Biochemist: The target is the LOB domain of Arabidopsis thaliana LOB domain-containing protein 4: SPCAACKLLRRRCAQDCVFSPYFPADEPQKFANVHRVFGASNVNKMLQELPIHQRGDAVSSMVYEANARVRDPVYGCVGAISSLQQQIDVLQAQLALAQAEV

The starting minibinder is: MSMKEILEEELEELKKEVKKLIKETKHPEKKKLLKEVLMNVMWRQVKLSQEGVSEEEKEEIKKIIKILRESAKKLQ

Here is the predicted structure of the unmutated complex.
């Protein structure tokens, strides 16, 4: 049976479907938001640029960004960038503290 | 050169630099965060390639590029 992506796109789900490993049929909303925000061809392009072992994390990032954009169309993508900035600032603070103890 | 073309060049240059940093960086936490920077750069390349990108969206991408470039610099 087709994955959530192929079901929404109304197409045959081949065995080598790029979406199938990440968008199972029992999670239809996962792909719906990603499709609404990015479009299926853009998702395909991004996944094809990545090695297979990095694609799972990319999908998780896309799902997070899409959900944030749906909830807040104006500020959604700013939230994802702010989270990254905060993580970097935390790491920098940890490194600075480690250096000061030496 | 148009704003779109300028931003496309900046994103492509940043993508190449971040890929190099990921290869060179030994610190596991820095490498993890650099991979997140790379994903965000590539996502903005995709957004910019879409038809009908508004001037407001291009200005937002410009600001995001500055943030991502500074992020990569902090993770060197």
């Amino acid at each position: 049976s087709p994955c959530a992506a192929c079901k929404l796109l109304r197409r045959r789900c081949a065995q080598d479907c790029v979406f199938s490993p990440y968008f199972p049929a029992d999670e239809p909303q996962k792909f719906a938001n990603v499709h609404r925000v990015f479009g299926a061809s853009n998702v395909n392009k991004m996944l094809q640029e990545l090695p297979i072992h990095q694609r799972g994390d990319a999908v998780s990032s896309m799902v997070y960004e899409a959900n944030a954009r749906v909830r807040d169309p104006v500020y959604g993508c700013v939230g994802a960038i702010s989270s990254l900035q905060q993580q970097i600032d935390v790491l920098q603070a940890q490194l600075a503290l480690a250096q000061a103890e030496v | 050169m148009s704003m779109k073309e300028i931003l496309e060049e900046e994103l492509e240059e940043l993508k190449k630099e971040v890929k190099k940093l990921i290869k060179e960086t030994k610190h596991p936490e820095k490498k993890k965060l650099l991979k997140e920077v790379l994903m965000n750069v590539m996502w903005r390349q995709v957004k910019l390639s879409q038809e009908g990108v508004s001037e407001e969206e291009k200005e937002e991408i410009k600001k995001i590029i500055k943030i991502l470039r500074e992020s990569a610099k902090k993770l060197q």

Structural biologist: Every structure and binding outcome here is a computational prediction, not a measurement.

Biochemist: Binder H27 grazes target L91 and L95, V37 grazes target L84, and M39 rests against target M46, L50 and A58. Does a candidate with H27->N, V37->I and M39->R bind more tightly than our starting reference?

Structural biologist: No, less tightly, in the prediction, and no reliable pose emerges. Arginine may put charge into a largely hydrophobic patch, but its effect is not isolated.

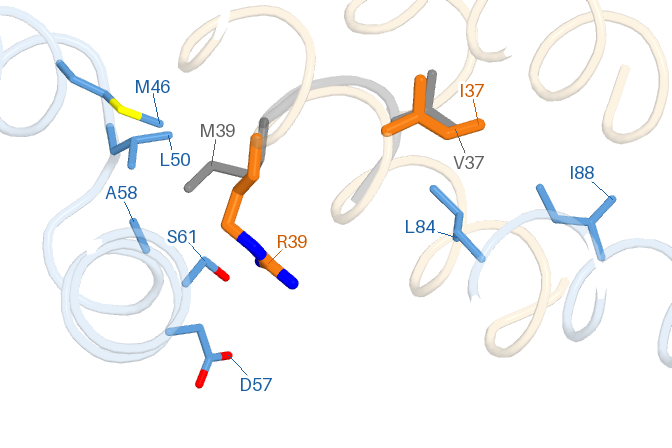
M39->R and V37->I near target M46, L50 and L84, with old side chains gray, new ones orange and target residues blue. The close-ups each come from a single predicted structure, whose polar contacts are dashed; the text goes by what most predictions agree on, which may be fewer bonds.

Biochemist: Evaluate K15->Y, M39->L and E60->L. Binder K15 forms a salt bridge with target E49, M39 covers that same patch, and E60 brushes target C77 and V78.

Structural biologist: A better predicted binder, and the new reference. Y15 hydrogen-bonds to target E49, L39 meets target M46, and L60 lies against target V74 and Y75. Binder K19 and E56 gain contacts with target E49 and Y75, respectively. Leucine plausibly suits the nonpolar surroundings of position 60, though credit belongs to the set.

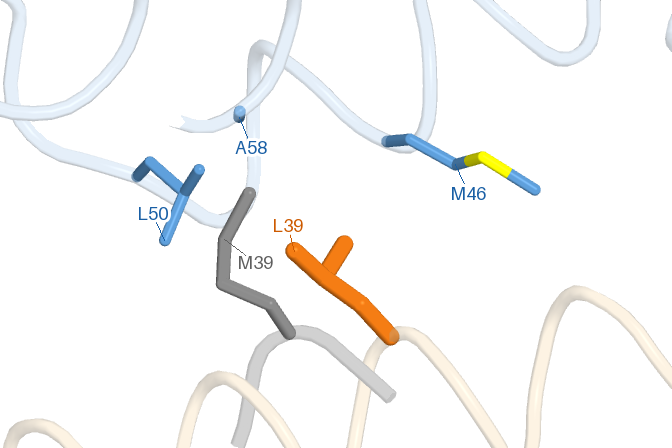
M39->L beside target M46, L50 and A58.

Biochemist: Binder K19 pairs with target E49, and N40 touches target I81. Do K19->R and N40->I favour binding?

Structural biologist: They neither favour nor disfavour predicted binding, so the reference stays. The pose shifts, with R19 keeping the salt bridge and I40 touching target A80 and I81. Binder W43 loses target F38, so gains and losses may cancel.

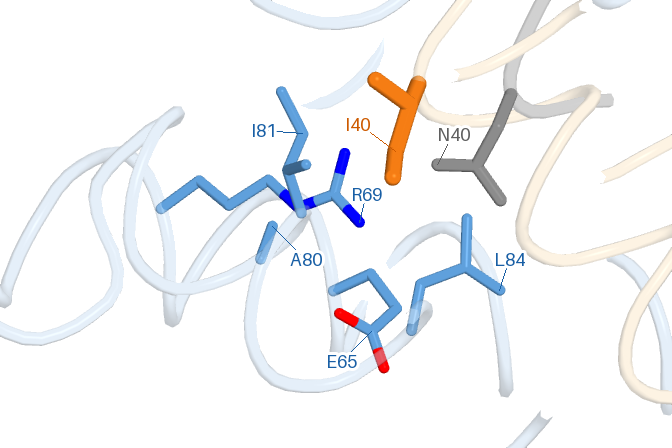
N40->I near target A80, I81 and L84.

Biochemist: Binder L39 leans on target M46. Is L39->Q a good or bad idea?

Structural biologist: Neither, really. Modelled binding holds steady, and leucine stays. Q39 hydrogen-bonds to target S61, suggesting that a neutral polar side chain can compensate for lost packing here.

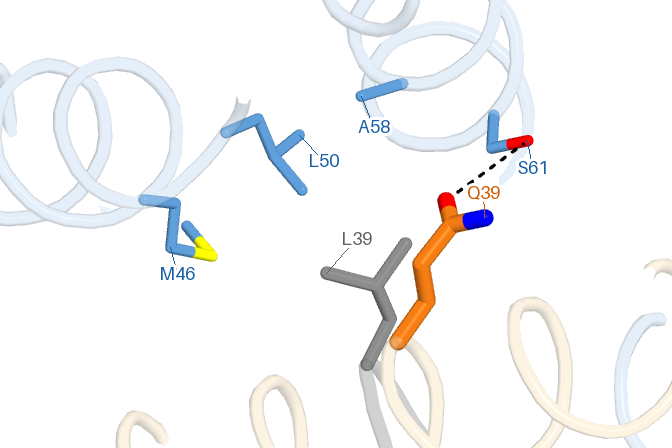
L39->Q beside target M46 and S61.

Biochemist: What affinity change is expected from E29->Y, R44->N and E56->V? Binder E29 touches target L91, R44 pairs with target E65 and touches C77, and E56 contacts target V74 and hydrogen-bonds to Y75.

Structural biologist: A predicted decrease. Y29 retains target L91, but N44 and V56 have no stable partners, and the pose shifts. Losing two polar anchors is a likely cause.

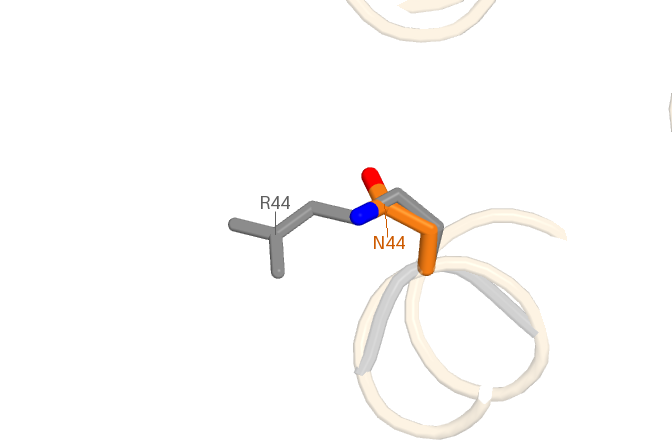
R44->N, with the old binder overlaid on the new pose and no target residue close enough to draw.

Biochemist: Binder E36 only skims target L84. Does the E36->D candidate bind more tightly than the reference?

Structural biologist: Yes, it is predicted to, and it becomes the reference. D36 merely grazes target L84 and Q87, while binder V37 gains packing with target L84, and binder R44 and L68 with target I81. The shorter acid may let its neighbours settle closer.

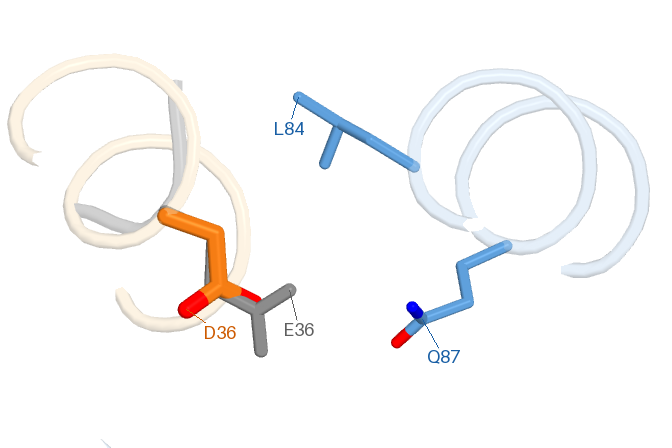
E36->D near target L84 and Q87.

Biochemist: Evaluate K19->H, which replaces the lysine paired with target E49.

Structural biologist: A far worse predicted binder, with no dependable placement. Histidine is shorter and mostly uncharged, so it probably cannot sustain the salt bridge that lysine and arginine both make.

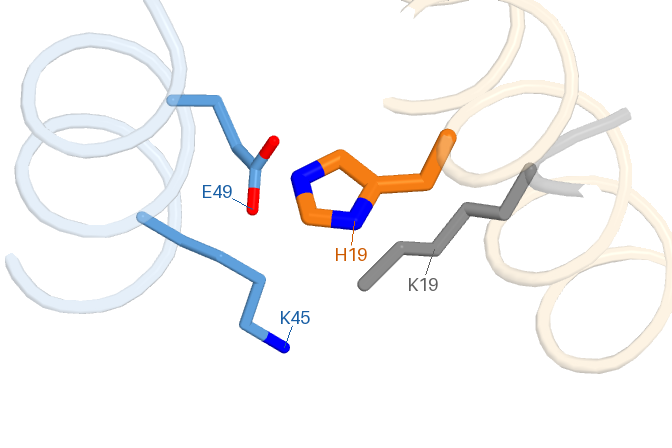
K19->H near target K45 and E49.

Biochemist: Comment on E29->Y, L38->D and L60->F. Binder E29 contacts target L91, L38 contacts target E49, and L60 contacts target Y75 and C77.

Structural biologist: They strongly disfavour computed binding, leaving the pose uncertain. Aspartate might repel target E49, and phenylalanine might crowd its site, but neither is tested alone.

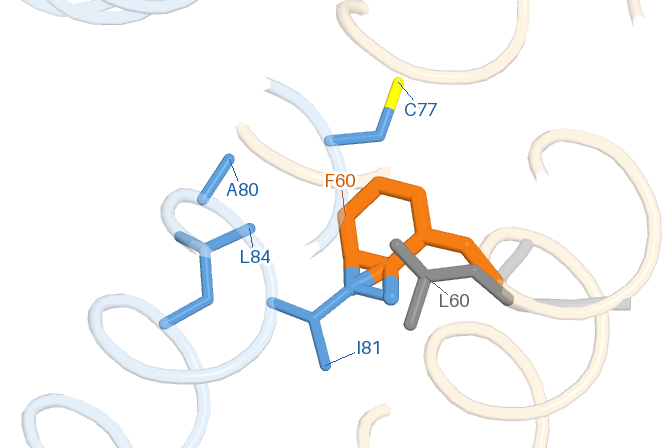
L60->F near target C77, I81 and L84, with the old binder overlaid on the new pose.

Biochemist: Are K19->Q, W43->Y and K47->Q a good idea? Binder K19 pairs with target E49, W43 spans target F38, M46, S61, M62 and E65, and K47 lies against target R69.

Structural biologist: A bad idea: predicted binding drops sharply, and no convincing pose remains. Removing the charge at 19 could contribute, as the histidine result suggests.

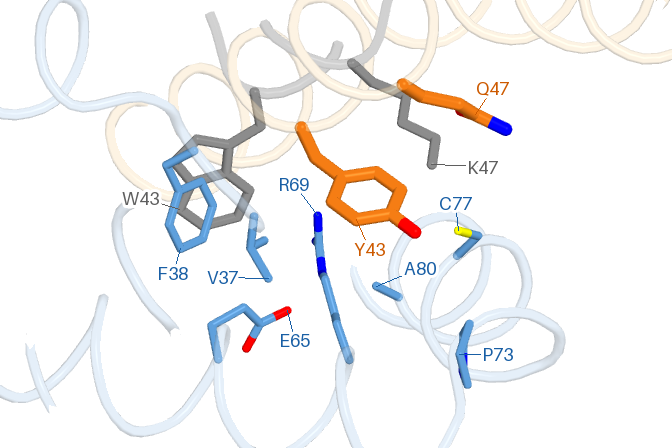
W43->Y and K47->Q near target F38, E65 and R69.

Biochemist: What is the expected affinity change for V37->I with W43->M? Binder V37 touches target L84, and W43 covers that broad patch around target F38 and M46.

Structural biologist: A large predicted increase, making this the reference. I37 reaches target I88, M43 keeps target F38, M46 and E65, and binder V46 gains target M46. Flexible methionine may fit more easily than a rigid indole, while isoleucine extends the packing. Either could drive the gain.

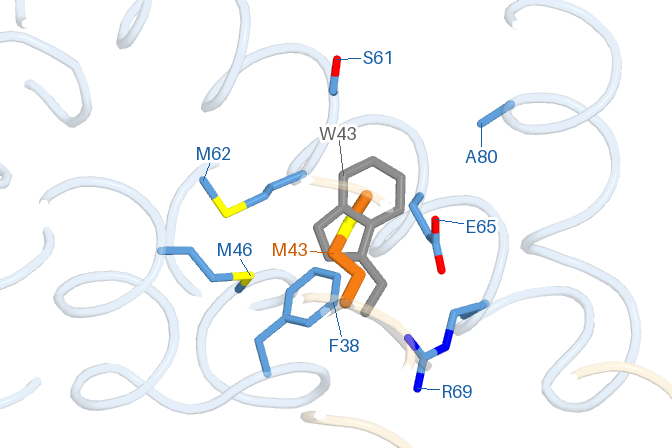
W43->M among target F38, M46, M62 and E65.

Biochemist: Binder Y15 hydrogen-bonds to target E49, and M43 touches target F38, M46 and E65. Do Y15->K and M43->W give tighter binding?

Structural biologist: No, much weaker binding is predicted. K15 makes a salt bridge with target E49 and W43 regains target S61 and M62, but binder I37 loses target I88 and L39 loses target M46. Tryptophan may add contacts at its neighbours' expense.

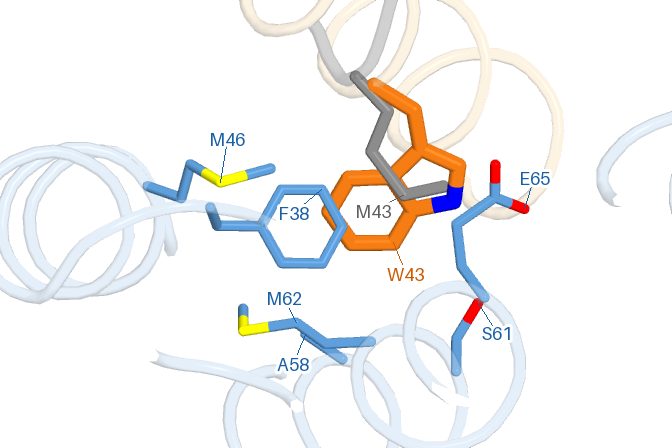
M43->W among target F38, M46, S61 and M62.

Biochemist: Then evaluate M43->W, at that same patch, with K19->R, at the salt bridge to target E49.

Structural biologist: A far worse binder, as modelled. R19 keeps the bridge and W43 spreads out again, with the same losses at binder I37 and L39. Since arginine is tolerated in an earlier candidate, suspicion falls on tryptophan's bulk.

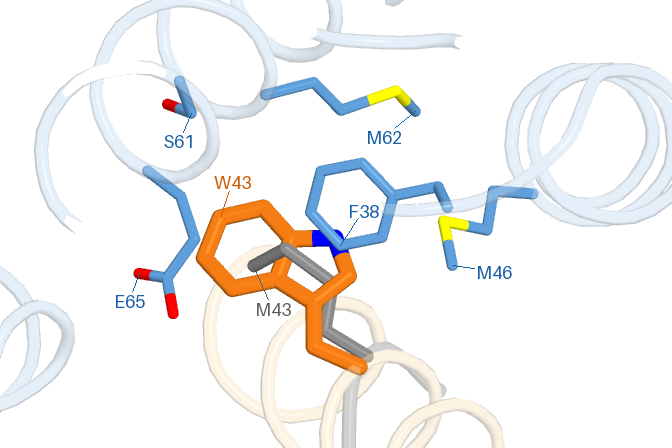
M43->W beside target F38, M46 and E65.

Biochemist: Do Y15->F, L39->F and K74->S favour binding? Binder Y15 hydrogen-bonds to target E49, L39 touches target M46 and A58, and K74 contacts target I88 and Q92 while pairing with D89.

Structural biologist: They heavily disfavour it in the prediction, with no trustworthy pose. The lost hydroxyl, the lost charge and the larger ring at 39 could each contribute.

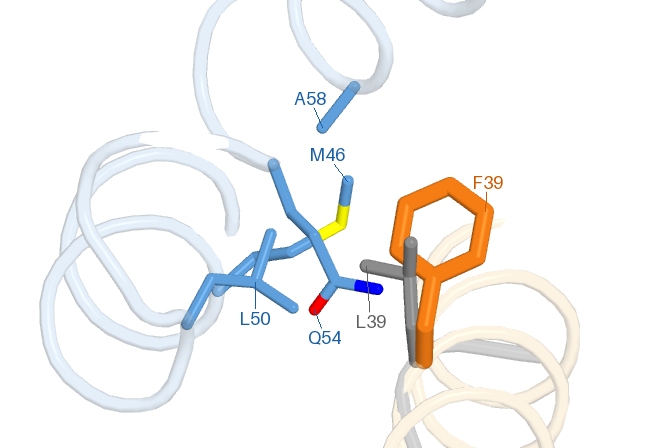
L39->F near target M46, L50 and A58, with the old binder overlaid on the new pose.

Biochemist: Binder D36 skims target L84, and R44 pairs with target E65 near the like-charged R69. Are D36->E and R44->N a good or bad idea?

Structural biologist: Bad; expected binding falls steeply. E36 only brushes target S61 and L84, N44 only brushes target R69, and binder I37 loses target I88. Undoing the helpful shortening and removing a salt bridge probably both matter.

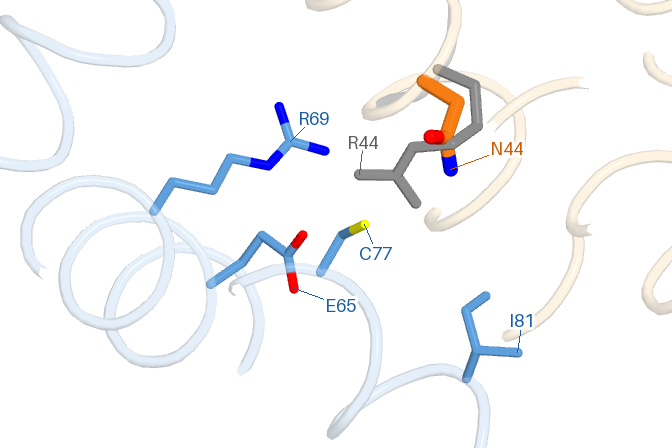
R44->N near target E65, R69 and C77.

Biochemist: What change is expected from E29->F, L33->M and M43->V? Binder E29 meets target L91, L33 sits among target Q87, I88 and L91, and M43 meets target F38, M46 and E65.

Structural biologist: A large decrease in predicted affinity, with the pose unresolved. Valine may be too short to substitute for methionine, but there are no reliable contacts to settle the cause.

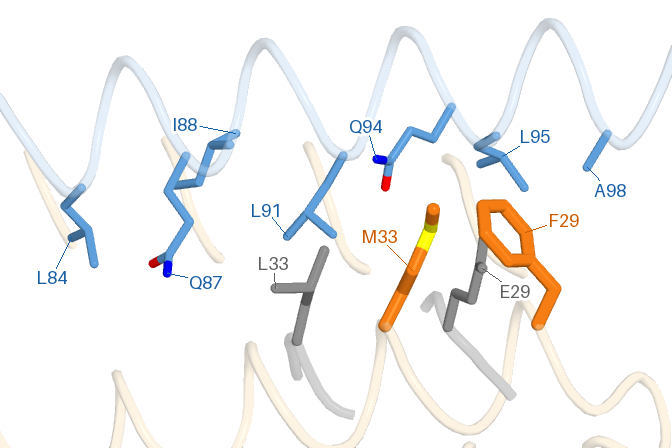
L33->M and E29->F near target Q87, I88 and L91.

Biochemist: Binder R44 pairs with target E65, and V46 nestles against target F38, N42 and M46. Do R44->N and V46->N tighten binding?

Structural biologist: No, they are predicted to weaken it. In a different pose, N44 hydrogen-bonds to target Q87, and N46 to the backbone of target R36 and V37. These bonds apparently do not repay the original salt bridge and hydrophobic packing.

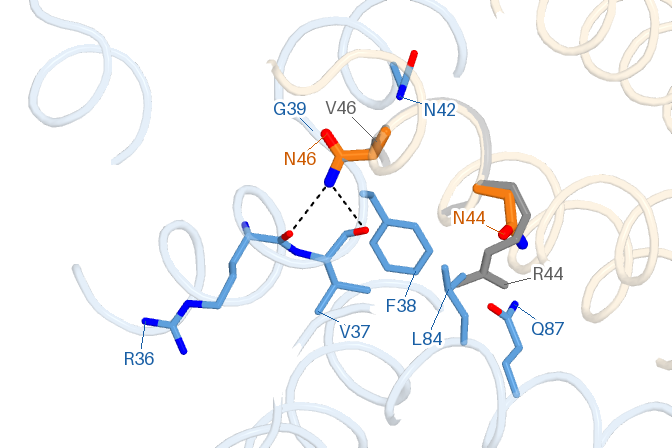
V46->N and R44->N near target R36, V37, F38 and Q87, with the old binder overlaid on the new pose.

Biochemist: Evaluate L33->V, I37->L and L39->M. Binder L33 touches target Q87, I88 and L91, I37 touches target I88, and L39 touches target M46 and A58.

Structural biologist: A much worse predicted binder, which cannot be placed with confidence. All three stay hydrophobic, so side-chain shape probably matters too.

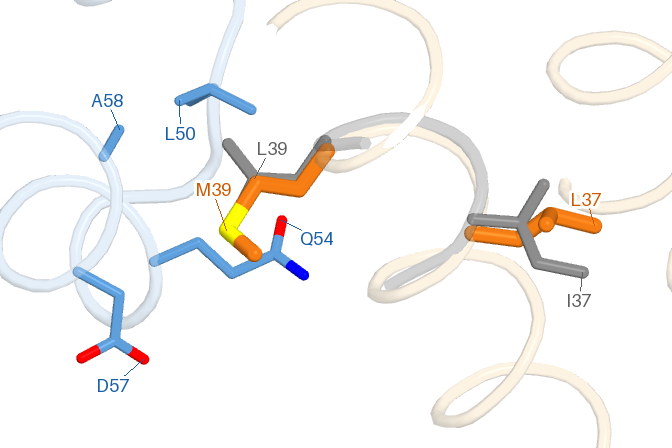
L39->M and I37->L with target L50, Q54 and A58, and the old binder overlaid on the new pose.

Biochemist: Comment on K35->L, Q50->L and K74->Q. Binder K35 touches target P51 and Q54, Q50 hydrogen-bonds to the backbone of target V37, and K74 engages target I88, D89 and Q92.

Structural biologist: They greatly disfavour modelled binding. The binder sits differently, with L35 on target P51, L50 on target V37, F38 and R69, and Q74 on target Q99. The lost polar links may help set the reference's orientation.

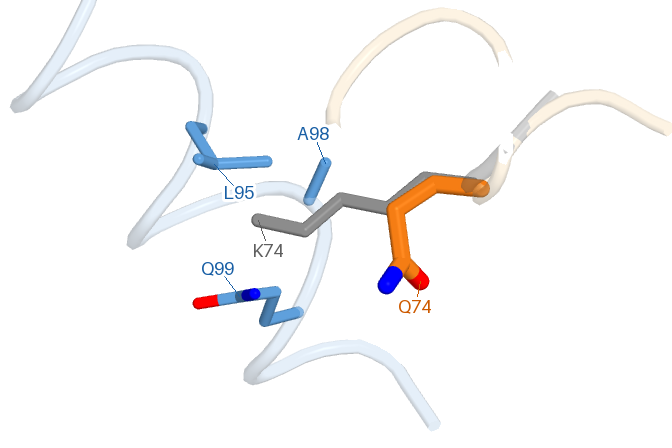
K74->Q near target L95, A98 and Q99, with the old binder overlaid on the new pose.

Biochemist: Binder K30 grazes target L91 and L95, and K47 sits near the positive target R69. Good idea or bad: K30->S with K47->I?

Structural biologist: Neither; predicted binding is about the same, and the reference stays. S30 still grazes those leucines, while I47 lies against target F38 and R69. Relief from repulsion may be offset by binder V46 losing target M46.

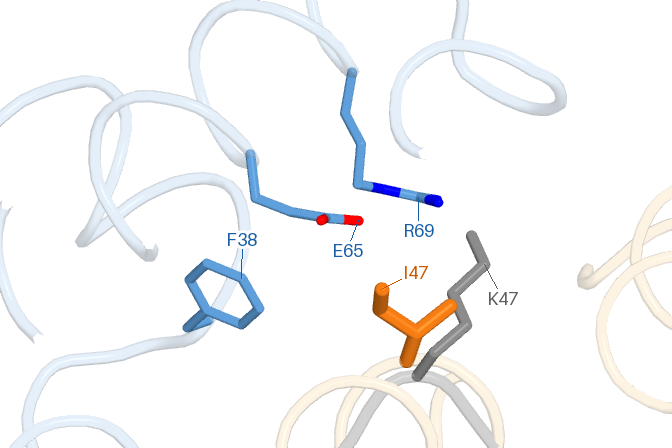
K47->I near target F38, E65 and R69.

Biochemist: Which design comes out best overall?

Structural biologist: The one carrying K15->Y, E36->D, V37->I, M39->L, W43->M and E60->L, with a confidently modelled interface and far better predicted binding than the start: MSMKEILEEELEELYKEVKKLIKETKHPEKKKLLKDILLNVMMRQVKLSQEGVSEEEKELIKKIIKILRESAKKLQ

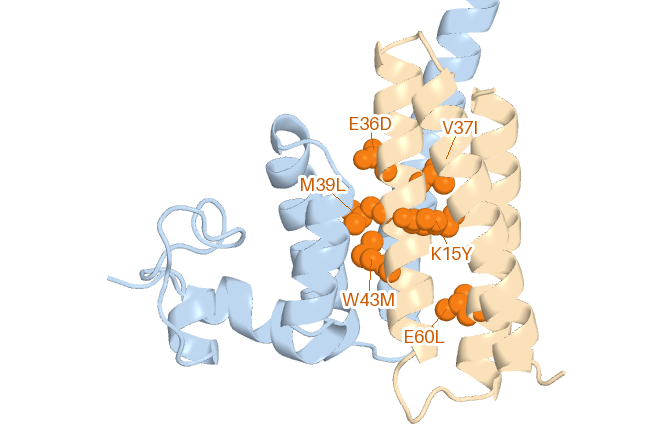
The final complex, with the target pale blue, the binder pale orange and side chains that differ from the start as orange spheres.

Biochemist: What does this target want from a binder?

Structural biologist: The predictions favour closely fitted hydrophobic side chains on two surfaces. Binder L39, M42, M43 and V46 cover the region around target F38 and M46, with flexible methionine apparently preferable to tryptophan at 43, and glutamine tolerated at 39. Binder L33, I37, L60, I64, I67 and L75 follow the target from Y75 through I81 to L91. At binder position 36, aspartate is favoured over the longer glutamate.

Around that core, they favour keeping the polar links: binder Y15 and a positive residue at 19 for target E49, R44 for target E65, E56 for target Y75, and K74 for target D89. Of these, only position 19 is probed alone. The predictions argue against stripping those anchors, putting bulk or charge into the packed middle helix, and assuming that hydrophobic side chains are interchangeable.